Student: The target is the ATP-dependent Clp protease adaptor ClpS from a Bacteroidota bacterium.

Target sequence: MNADYINNPKMDEASSKRGGLNKFLILHNDDFHTFDYVVDALVEVCNHDSAQAEQCAYIAHYKGKCDIKKGRFDKLNVMKQELLEKELIVTIE

Starting nanobody sequence: QVQLVESGGGSVQAGGSLRLSCAASGRTEGFLYMAWFRQAPGKERENVAVIDWVGGGPYYAESVKGRFTISRDNAKNTVYLQMNSLKPEDTAVYYCAASTAWGSDGRRLEDYQYWGQGTQVTVSS

This is the structural model for those sequences.
């Protein structure tokens, strides 16, 4: 095992080149939740700061959906399950 | 803890003007729209004007276009409705409302979670 690929932001790019590991966690809007509820969920589950979470929520509000995280499927799936428990509509694509 | 307090209502002769104010207090982050609605006796509450937080142009009901202007004072957390060329059919209780409904367009009564107590506007002929 090569020690140069863990916990490095550039390792995600290298992993992408070697295996196509880039997936996207997608938040879809609904006509059900409040803006604040969505922002708080993104901060809590996806470790977004407030500004990033607000921007994602605005994009989904006006455009219907927003890419909220990029990464490996297994990491995104944990976030997806947590967001589904909060009754948000999320997909991995 | 959100409170919306309207002011500026009253009686005026047809052709006159009034300016309504709506002061918002409490936790207002997350508002997507603020709006004025009105309800005349025996009629359903109807949307009059809507202001969008991110700079989409305001919306006006057809019956008030060109006569009413909605605006906001960012520093005072206050929304205004300037009502010009008033007609007797503008007589109603006017309500300020705020929406946090993510994914909505801010035009339906059901989009609004916070409401003021209302202020009476009476236009005599």
């Amino acid at each position: 095992m090569n020690a140069d690929y863990i916990n490095n932001p550039k390792m995600d790019e290298a992993s992408s080149k070697r295996g196509g590991l880039n997936k996207f966690l997608i938040l879809h809007n609904d006509d059900f939740h409040t803006f604040d509820y969505v922002v708080d969920a993104l901060v809590e589950v996806c470790n977004h700061d407030s500004a990033q979470a607000e921007q994602c929520a605005y994009i989904a509000h006006y455009k219907g959906k927003c890419d909220i995280k990029k990464g490996r499927f297994d990491k995104l799936n944990v976030m997806k399950q947590e967001l589904l428990e909060k009754e948000l509509i999320v997909t991995i694509e | 803890q959100v409170q919306l307090v309207e002011s500026g209502g009253g009686s005026v002769q047809a052709g006159g003007s009034l300016r309504l104010s709506c002061a918002a207090s409490g936790r207002t982050e997350g508002f997507l729209y603020m709006a004025w609605f009105r309800q005349a006796p025996g009629k359903e509450r109807e949307n009059v004007a809507v202001i969008d937080w991110v700079g989409g142009g305001p919306y006006y009901a057809e019956s008030v276009k060109g006569r009413f202007t909605i605006s906001r004072d960012n520093a005072k957390n206050t929304v205004y409705l300037q009502m010009n060329s008033l007609k007797p059919e503008d007589t109603a209780v006017y309500y300020c409302a705020a929406s946090t409904a993510w994914g909505s367009d801010g035009r339906r009564l059901e989009d609004y979670q916070y409401w003021g107590q209302g202020t009476q506007v009476t236009v005599s002929s």

Tutor: All structures and binding effects here are computed rather than measured, so they may be mistaken.

Student: Numbering straight along each chain, the first nanobody mutant is Asp52Asn+Ser104Gln, in CDR2 and CDR3. Is it predicted to bind less or more avidly than its parent, the starting design?

Tutor: Less avidly, so both swaps are dropped. One removes a charge and the other lengthens a polar side chain, but neither design can be placed reliably on the target, so contacts offer no explanation.

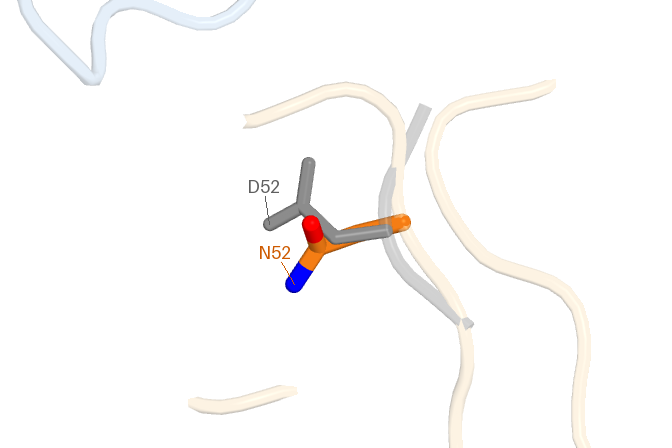
Asp52Asn, with the old binder overlaid on the new pose, the old side chain gray and the new orange; target residues, blue in the close-ups, are too distant to appear. The close-ups each come from a single predicted structure, whose polar contacts are dashed; the text goes by what most predictions agree on, which may be fewer bonds.

Student: Is it true that Tyr33Arg+Ser104Ala, in CDR1 and CDR3, would leave predicted binding unaffected?

Tutor: No, binding is expected to drop, and the parent stays. The pose remains uncertain, and the effect of trading an aromatic ring for a positive charge cannot be separated from that of losing serine's hydroxyl.

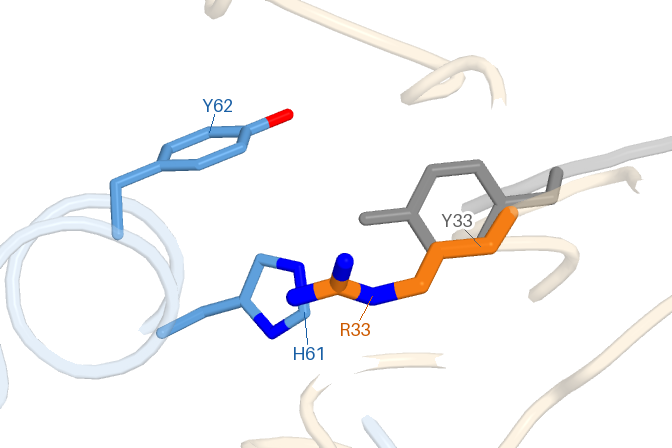
Tyr33Arg with target His61 and Tyr62.

Student: In what direction, if any, would Leu32Val in CDR1 move modelled binding?

Tutor: Downward, so leucine stays. Valine is shorter and branches nearer the backbone, which might cost hydrophobic reach, though without a dependable pose that is a guess.

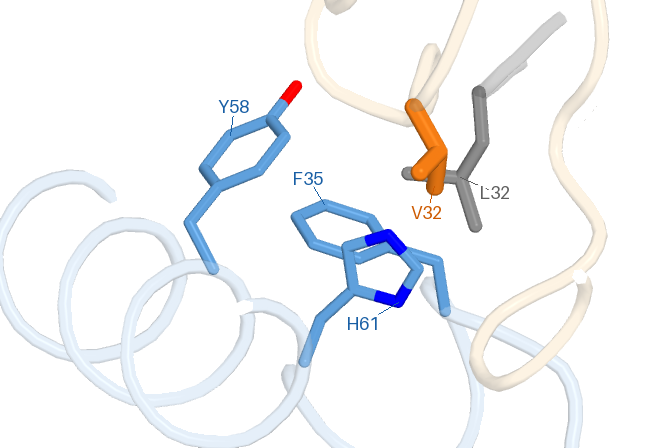
Leu32Val with target Phe35, Tyr58 and His61.

Student: Does Val54Ala in CDR2 outperform the parent at predicted binding?

Tutor: No, they perform alike, and valine is retained. The alanine rests against target Tyr62 in this mutant's model, but that contact brings no evident advantage.

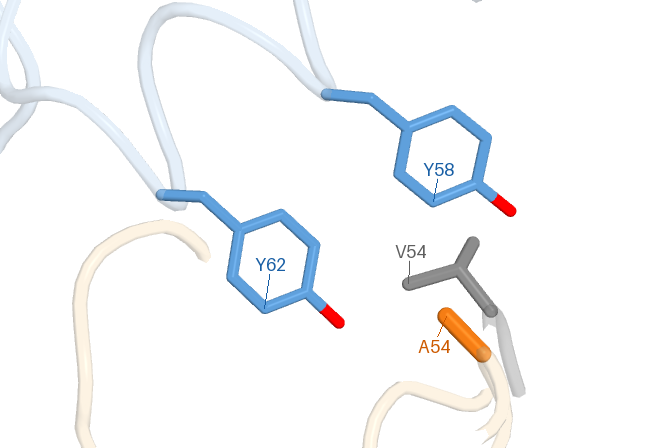
Val54Ala with target Tyr58 and Tyr62.

Student: Is Trp102Leu in CDR3 expected to bind less or more avidly than the parent?

Tutor: Less avidly, so tryptophan stays. There is no trustworthy pose to inspect, but leucine lacks both the broad ring and its hydrogen-bonding NH, and either could matter.

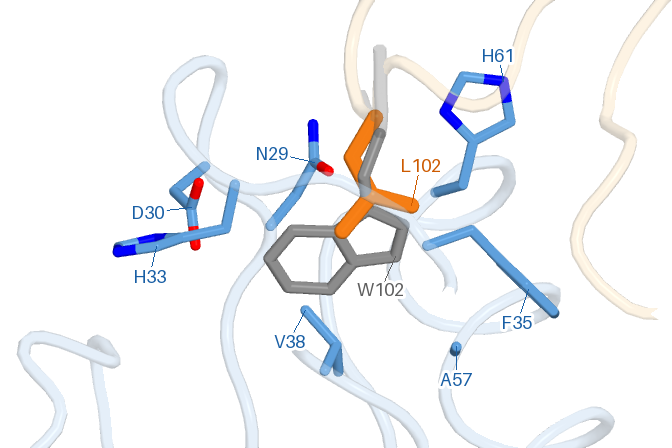
Trp102Leu with target residues including Phe35, Val38, Ala57 and His61.

Student: Would Val54Arg in CDR2 leave computed binding unaffected?

Tutor: Yes, essentially unaffected, and the parent stands. The mutant's placement is unresolved. Since small alanine and long, charged arginine both make little difference, position 54 seems tolerant in this background.

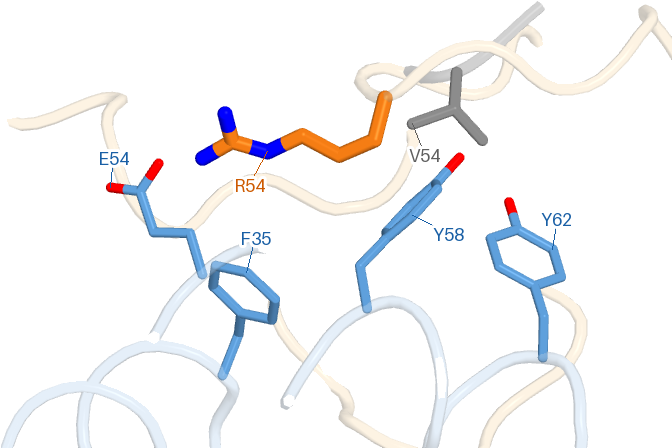
Val54Arg with target Phe35, Glu54, Tyr58 and Tyr62.

Student: Which way, if at all, would Ala101Leu in CDR3 move predicted binding?

Tutor: Sharply upward, and this mutant becomes the parent. The nanobody now has a well-defined pose, with Leu101 lying against target Asp31 and Phe32. The larger hydrophobic side chain probably covers aromatic surface that alanine cannot reach, helping to seat the loop.

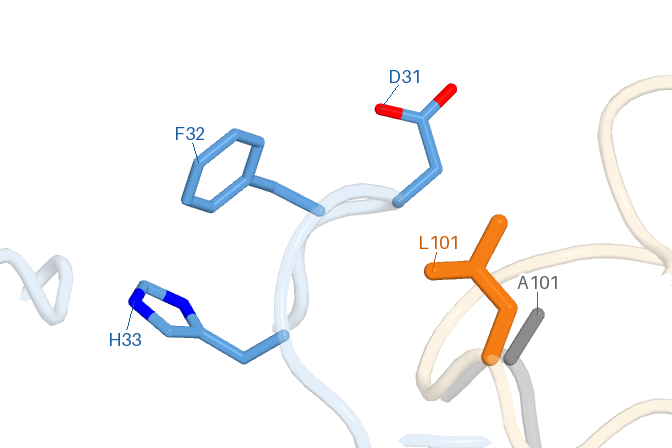
Ala101Leu with target Asp31, Phe32 and His33.

Student: In this parent, binder Leu32 nestles against target Phe35, Tyr58 and His61, while binder Asp52 touches target Tyr62 and hydrogen-bonds to it. Does Leu32Tyr+Asp52Lys outperform the parent in the predictions?

Tutor: No, it underperforms by a wide margin and is discarded. The pose becomes uncertain again. Tyrosine may crowd the target's rings, and lysine cannot accept a hydrogen bond as aspartate does, but either swap could be responsible.

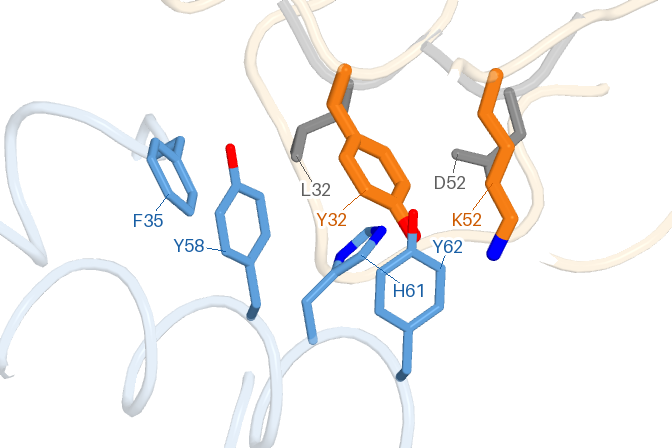
Leu32Tyr+Asp52Lys overlaid on the parent's pose, with target Phe35, Tyr58, His61 and Tyr62.

Student: Binder Tyr33 leans on target His61 and hydrogen-bonds to it, and Thr100 in CDR3 shares a backbone hydrogen bond with target Phe35. Is Tyr33His+Thr100Ser modelled to bind less or more avidly?

Tutor: Less avidly, so neither swap is kept. Ser100 preserves the backbone bond, but the new histidine only grazes target His61, and binder Asp52 loses its hydrogen bond to target Tyr62. The shorter ring plausibly loosens the hold on this helix, although the serine may also contribute.

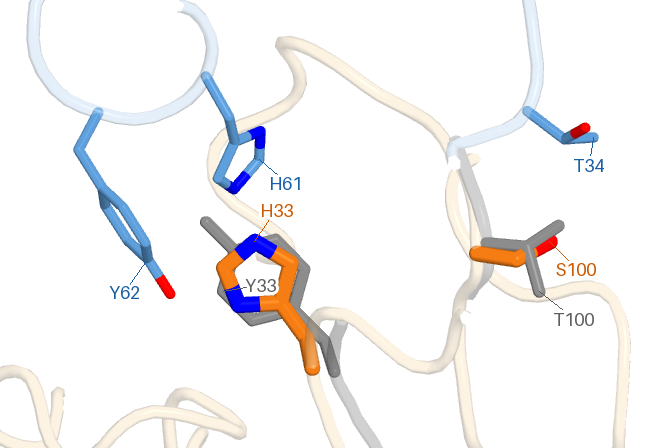
Tyr33His+Thr100Ser with target Thr34, His61 and Tyr62.

Student: Is it true that Thr100Ala alone, at the position bonded to target Phe35, would leave predicted binding unaffected?

Tutor: No, it would rise, and Ala100 joins Leu101 in the parent. The backbone bond persists, since it needs no particular side chain. The contacts do not explain the gain; perhaps a small nonpolar group fits more easily where the two backbones meet.

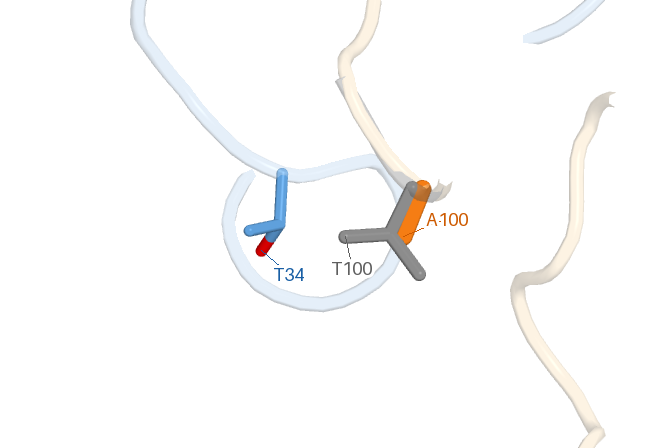
Thr100Ala with target Thr34.

Student: Ser104 in CDR3 just brushes target Asp30, Asp31 and His61. In what direction, if any, would Ser104Glu move computed binding?

Tutor: Steeply downward, so serine stays. No reliable pose remains. A likely reason is that glutamate brings extra bulk and a negative charge next to the target's aspartates, which would repel it.

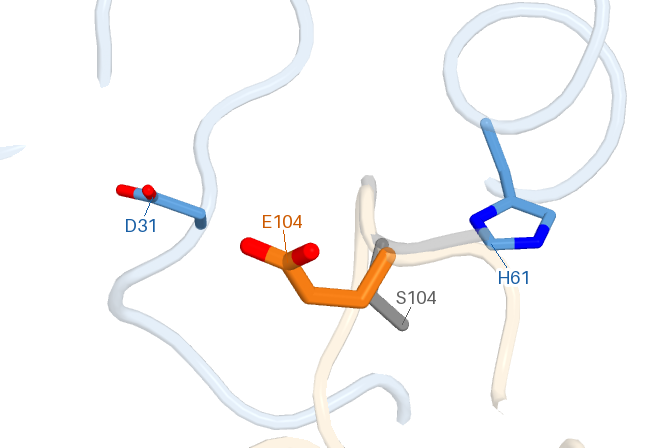
Ser104Glu with target Asp31 and His61.

Student: Asp111 in CDR3 has no lasting contact with the target. Does Asp111Lys outperform the parent at modelled binding?

Tutor: No, it underperforms badly and is dropped. Lys111 gains a salt bridge to target Asp31, but binder Leu101 loses its packing against that aspartate, and binder Trp102 its packing against target Ala57. The new charge may pull CDR3 out of its seat, costing more than the salt bridge returns.

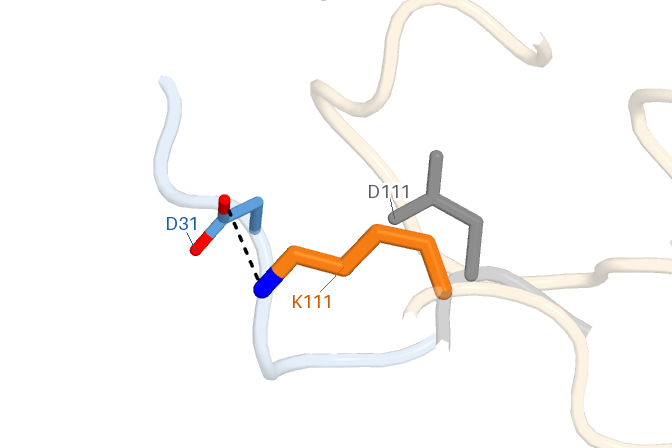
Asp111Lys with target Asp31.

Student: Back at binder Leu32, which sits against target Phe35, Tyr58 and His61, is Leu32Phe predicted to bind less or more avidly?

Tutor: Much less avidly, so leucine remains. The mutant has no settled placement. With valine also unfavorable earlier, this site seems to select for shape: valine may be too short, and a rigid ring too bulky, even among aromatic neighbors.

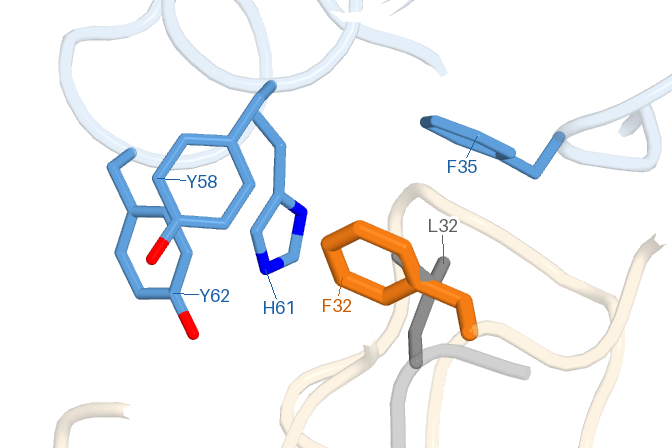
Leu32Phe with target Phe35, Tyr58, His61 and Tyr62.

Student: Binder Asp52 rests on target Tyr62 and hydrogen-bonds to it. Would Asp52Gly leave expected binding unaffected?

Tutor: No, it would drop, and aspartate is kept. Glycine makes no consistent contact with the target. Losing the bond and the packing probably accounts for the decline, and glycine may also make CDR2 floppier.

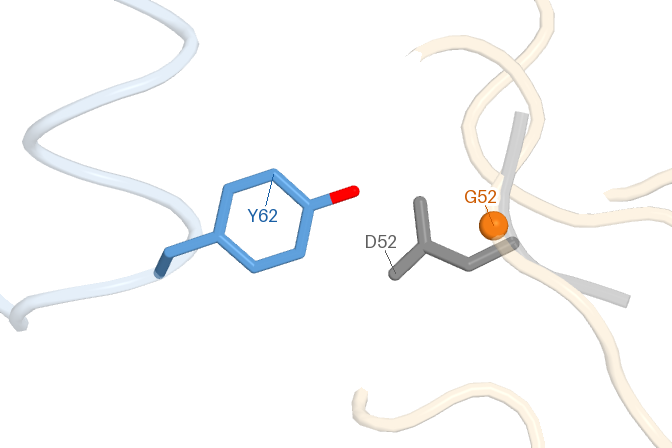
Asp52Gly with target Tyr62.

Student: Neither Gly55 nor Gly57 in CDR2 keeps in contact with the target. Which way, if at all, would Gly55Leu+Gly57Ser move predicted binding?

Tutor: Upward, and both swaps enter the parent. Leu55 now lies against target Tyr62, while Ser57 finds no regular partner there. Covering the ring is a plausible source of the gain, but replacing glycines may also stiffen the loop, so neither swap can take sole credit.

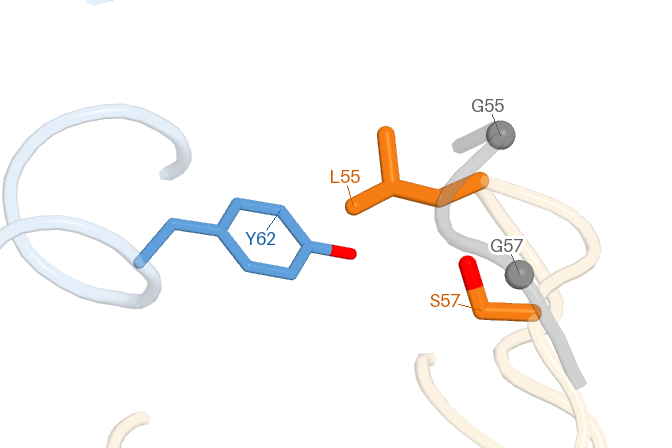
Gly55Leu+Gly57Ser with target Tyr62.

Student: Glu29 in CDR1 has no stable contact with the target. Does Glu29Ser outperform the parent at computed binding?

Tutor: No, they perform alike, and the parent is unchanged. Serine does not engage the target either, which suggests that the charge here matters little to the interface.

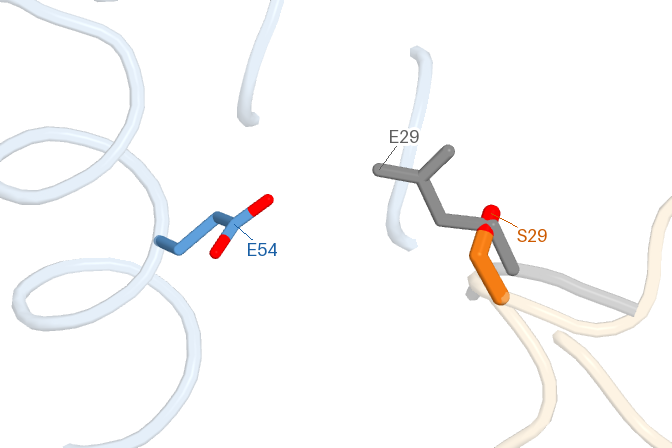
Glu29Ser with target Glu54.

Student: Leu109 and Glu110 in CDR3 also lack persistent target contacts. Is Leu109Ile+Glu110Ser expected to bind less or more avidly than the parent?

Tutor: About equally avidly, so the swaps are not adopted. Neither new residue takes hold of the target. Binder Gly103 loses its backbone hydrogen bond to target Asp30, and the contacts do not show why that carries no clear cost.

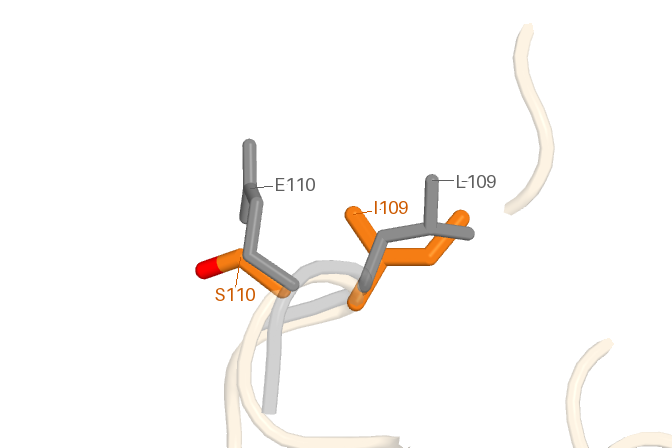
Leu109Ile+Glu110Ser, with no target residue near enough to be drawn.

Student: Which design comes out best overall?

Tutor: The one carrying Thr100Ala+Ala101Leu+Gly55Leu+Gly57Ser. It is predicted to bind far better than the starting nanobody, and its interface is modelled with confidence.

Its sequence: QVQLVESGGGSVQAGGSLRLSCAASGRTEGFLYMAWFRQAPGKERENVAVIDWVLGSPYYAESVKGRFTISRDNAKNTVYLQMNSLKPEDTAVYYCAASALWGSDGRRLEDYQYWGQGTQVTVSS

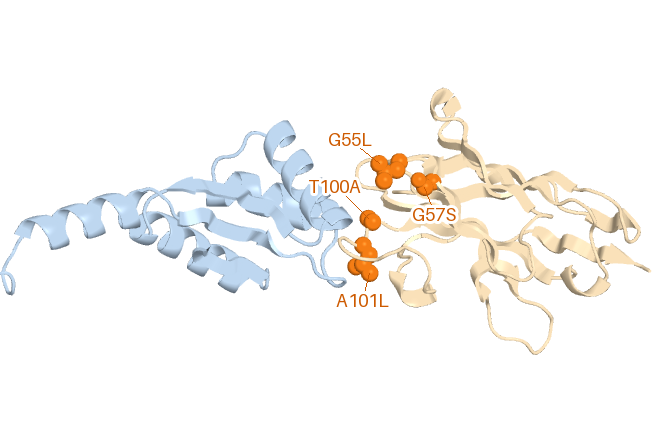
The whole final complex, with the target pale blue, the binder pale orange and the side chains that differ from the start as orange spheres.

Student: What does this target want from a binder?

Tutor: The predictions favor a CDR3 built around Trp102. It contacts the target stretch from Leu27 to Asp30, along with Phe35, Val38, Ala57, Ala60 and His61, and hydrogen-bonds to the backbone of target Ala57. Beside it, they favor hydrophobic leucine at binder position 101, against target Asp31 and Phe32, and small alanine at 100. Backbone hydrogen bonds align this segment, joining binder Ala100, Trp102 and Gly103 to target Phe35, His33 and Asp30, respectively.

The target helix bearing Tyr58, His61 and Tyr62 is met by the other two loops. There the models favor a binder with leucine at 32, tyrosine at 33 and aspartate at 52, combining close packing with hydrogen bonds, plus leucine at 55 accompanied by serine at 57. Binder Val54 touches target Tyr58, but appears replaceable in the starting design. Binder Arg27 and Arg108 form salt bridges with target Asp36 and Asp31, respectively, though no mutant tests their worth.

The predictions argue against shrinking binder Trp102, putting valine or an aromatic ring at 32, stripping the side chain from 52, or placing glutamate at 104 beside the target's acidic loop. They also disfavor lysine at binder position 111, where an added salt bridge comes with lost packing at Leu101 and Trp102.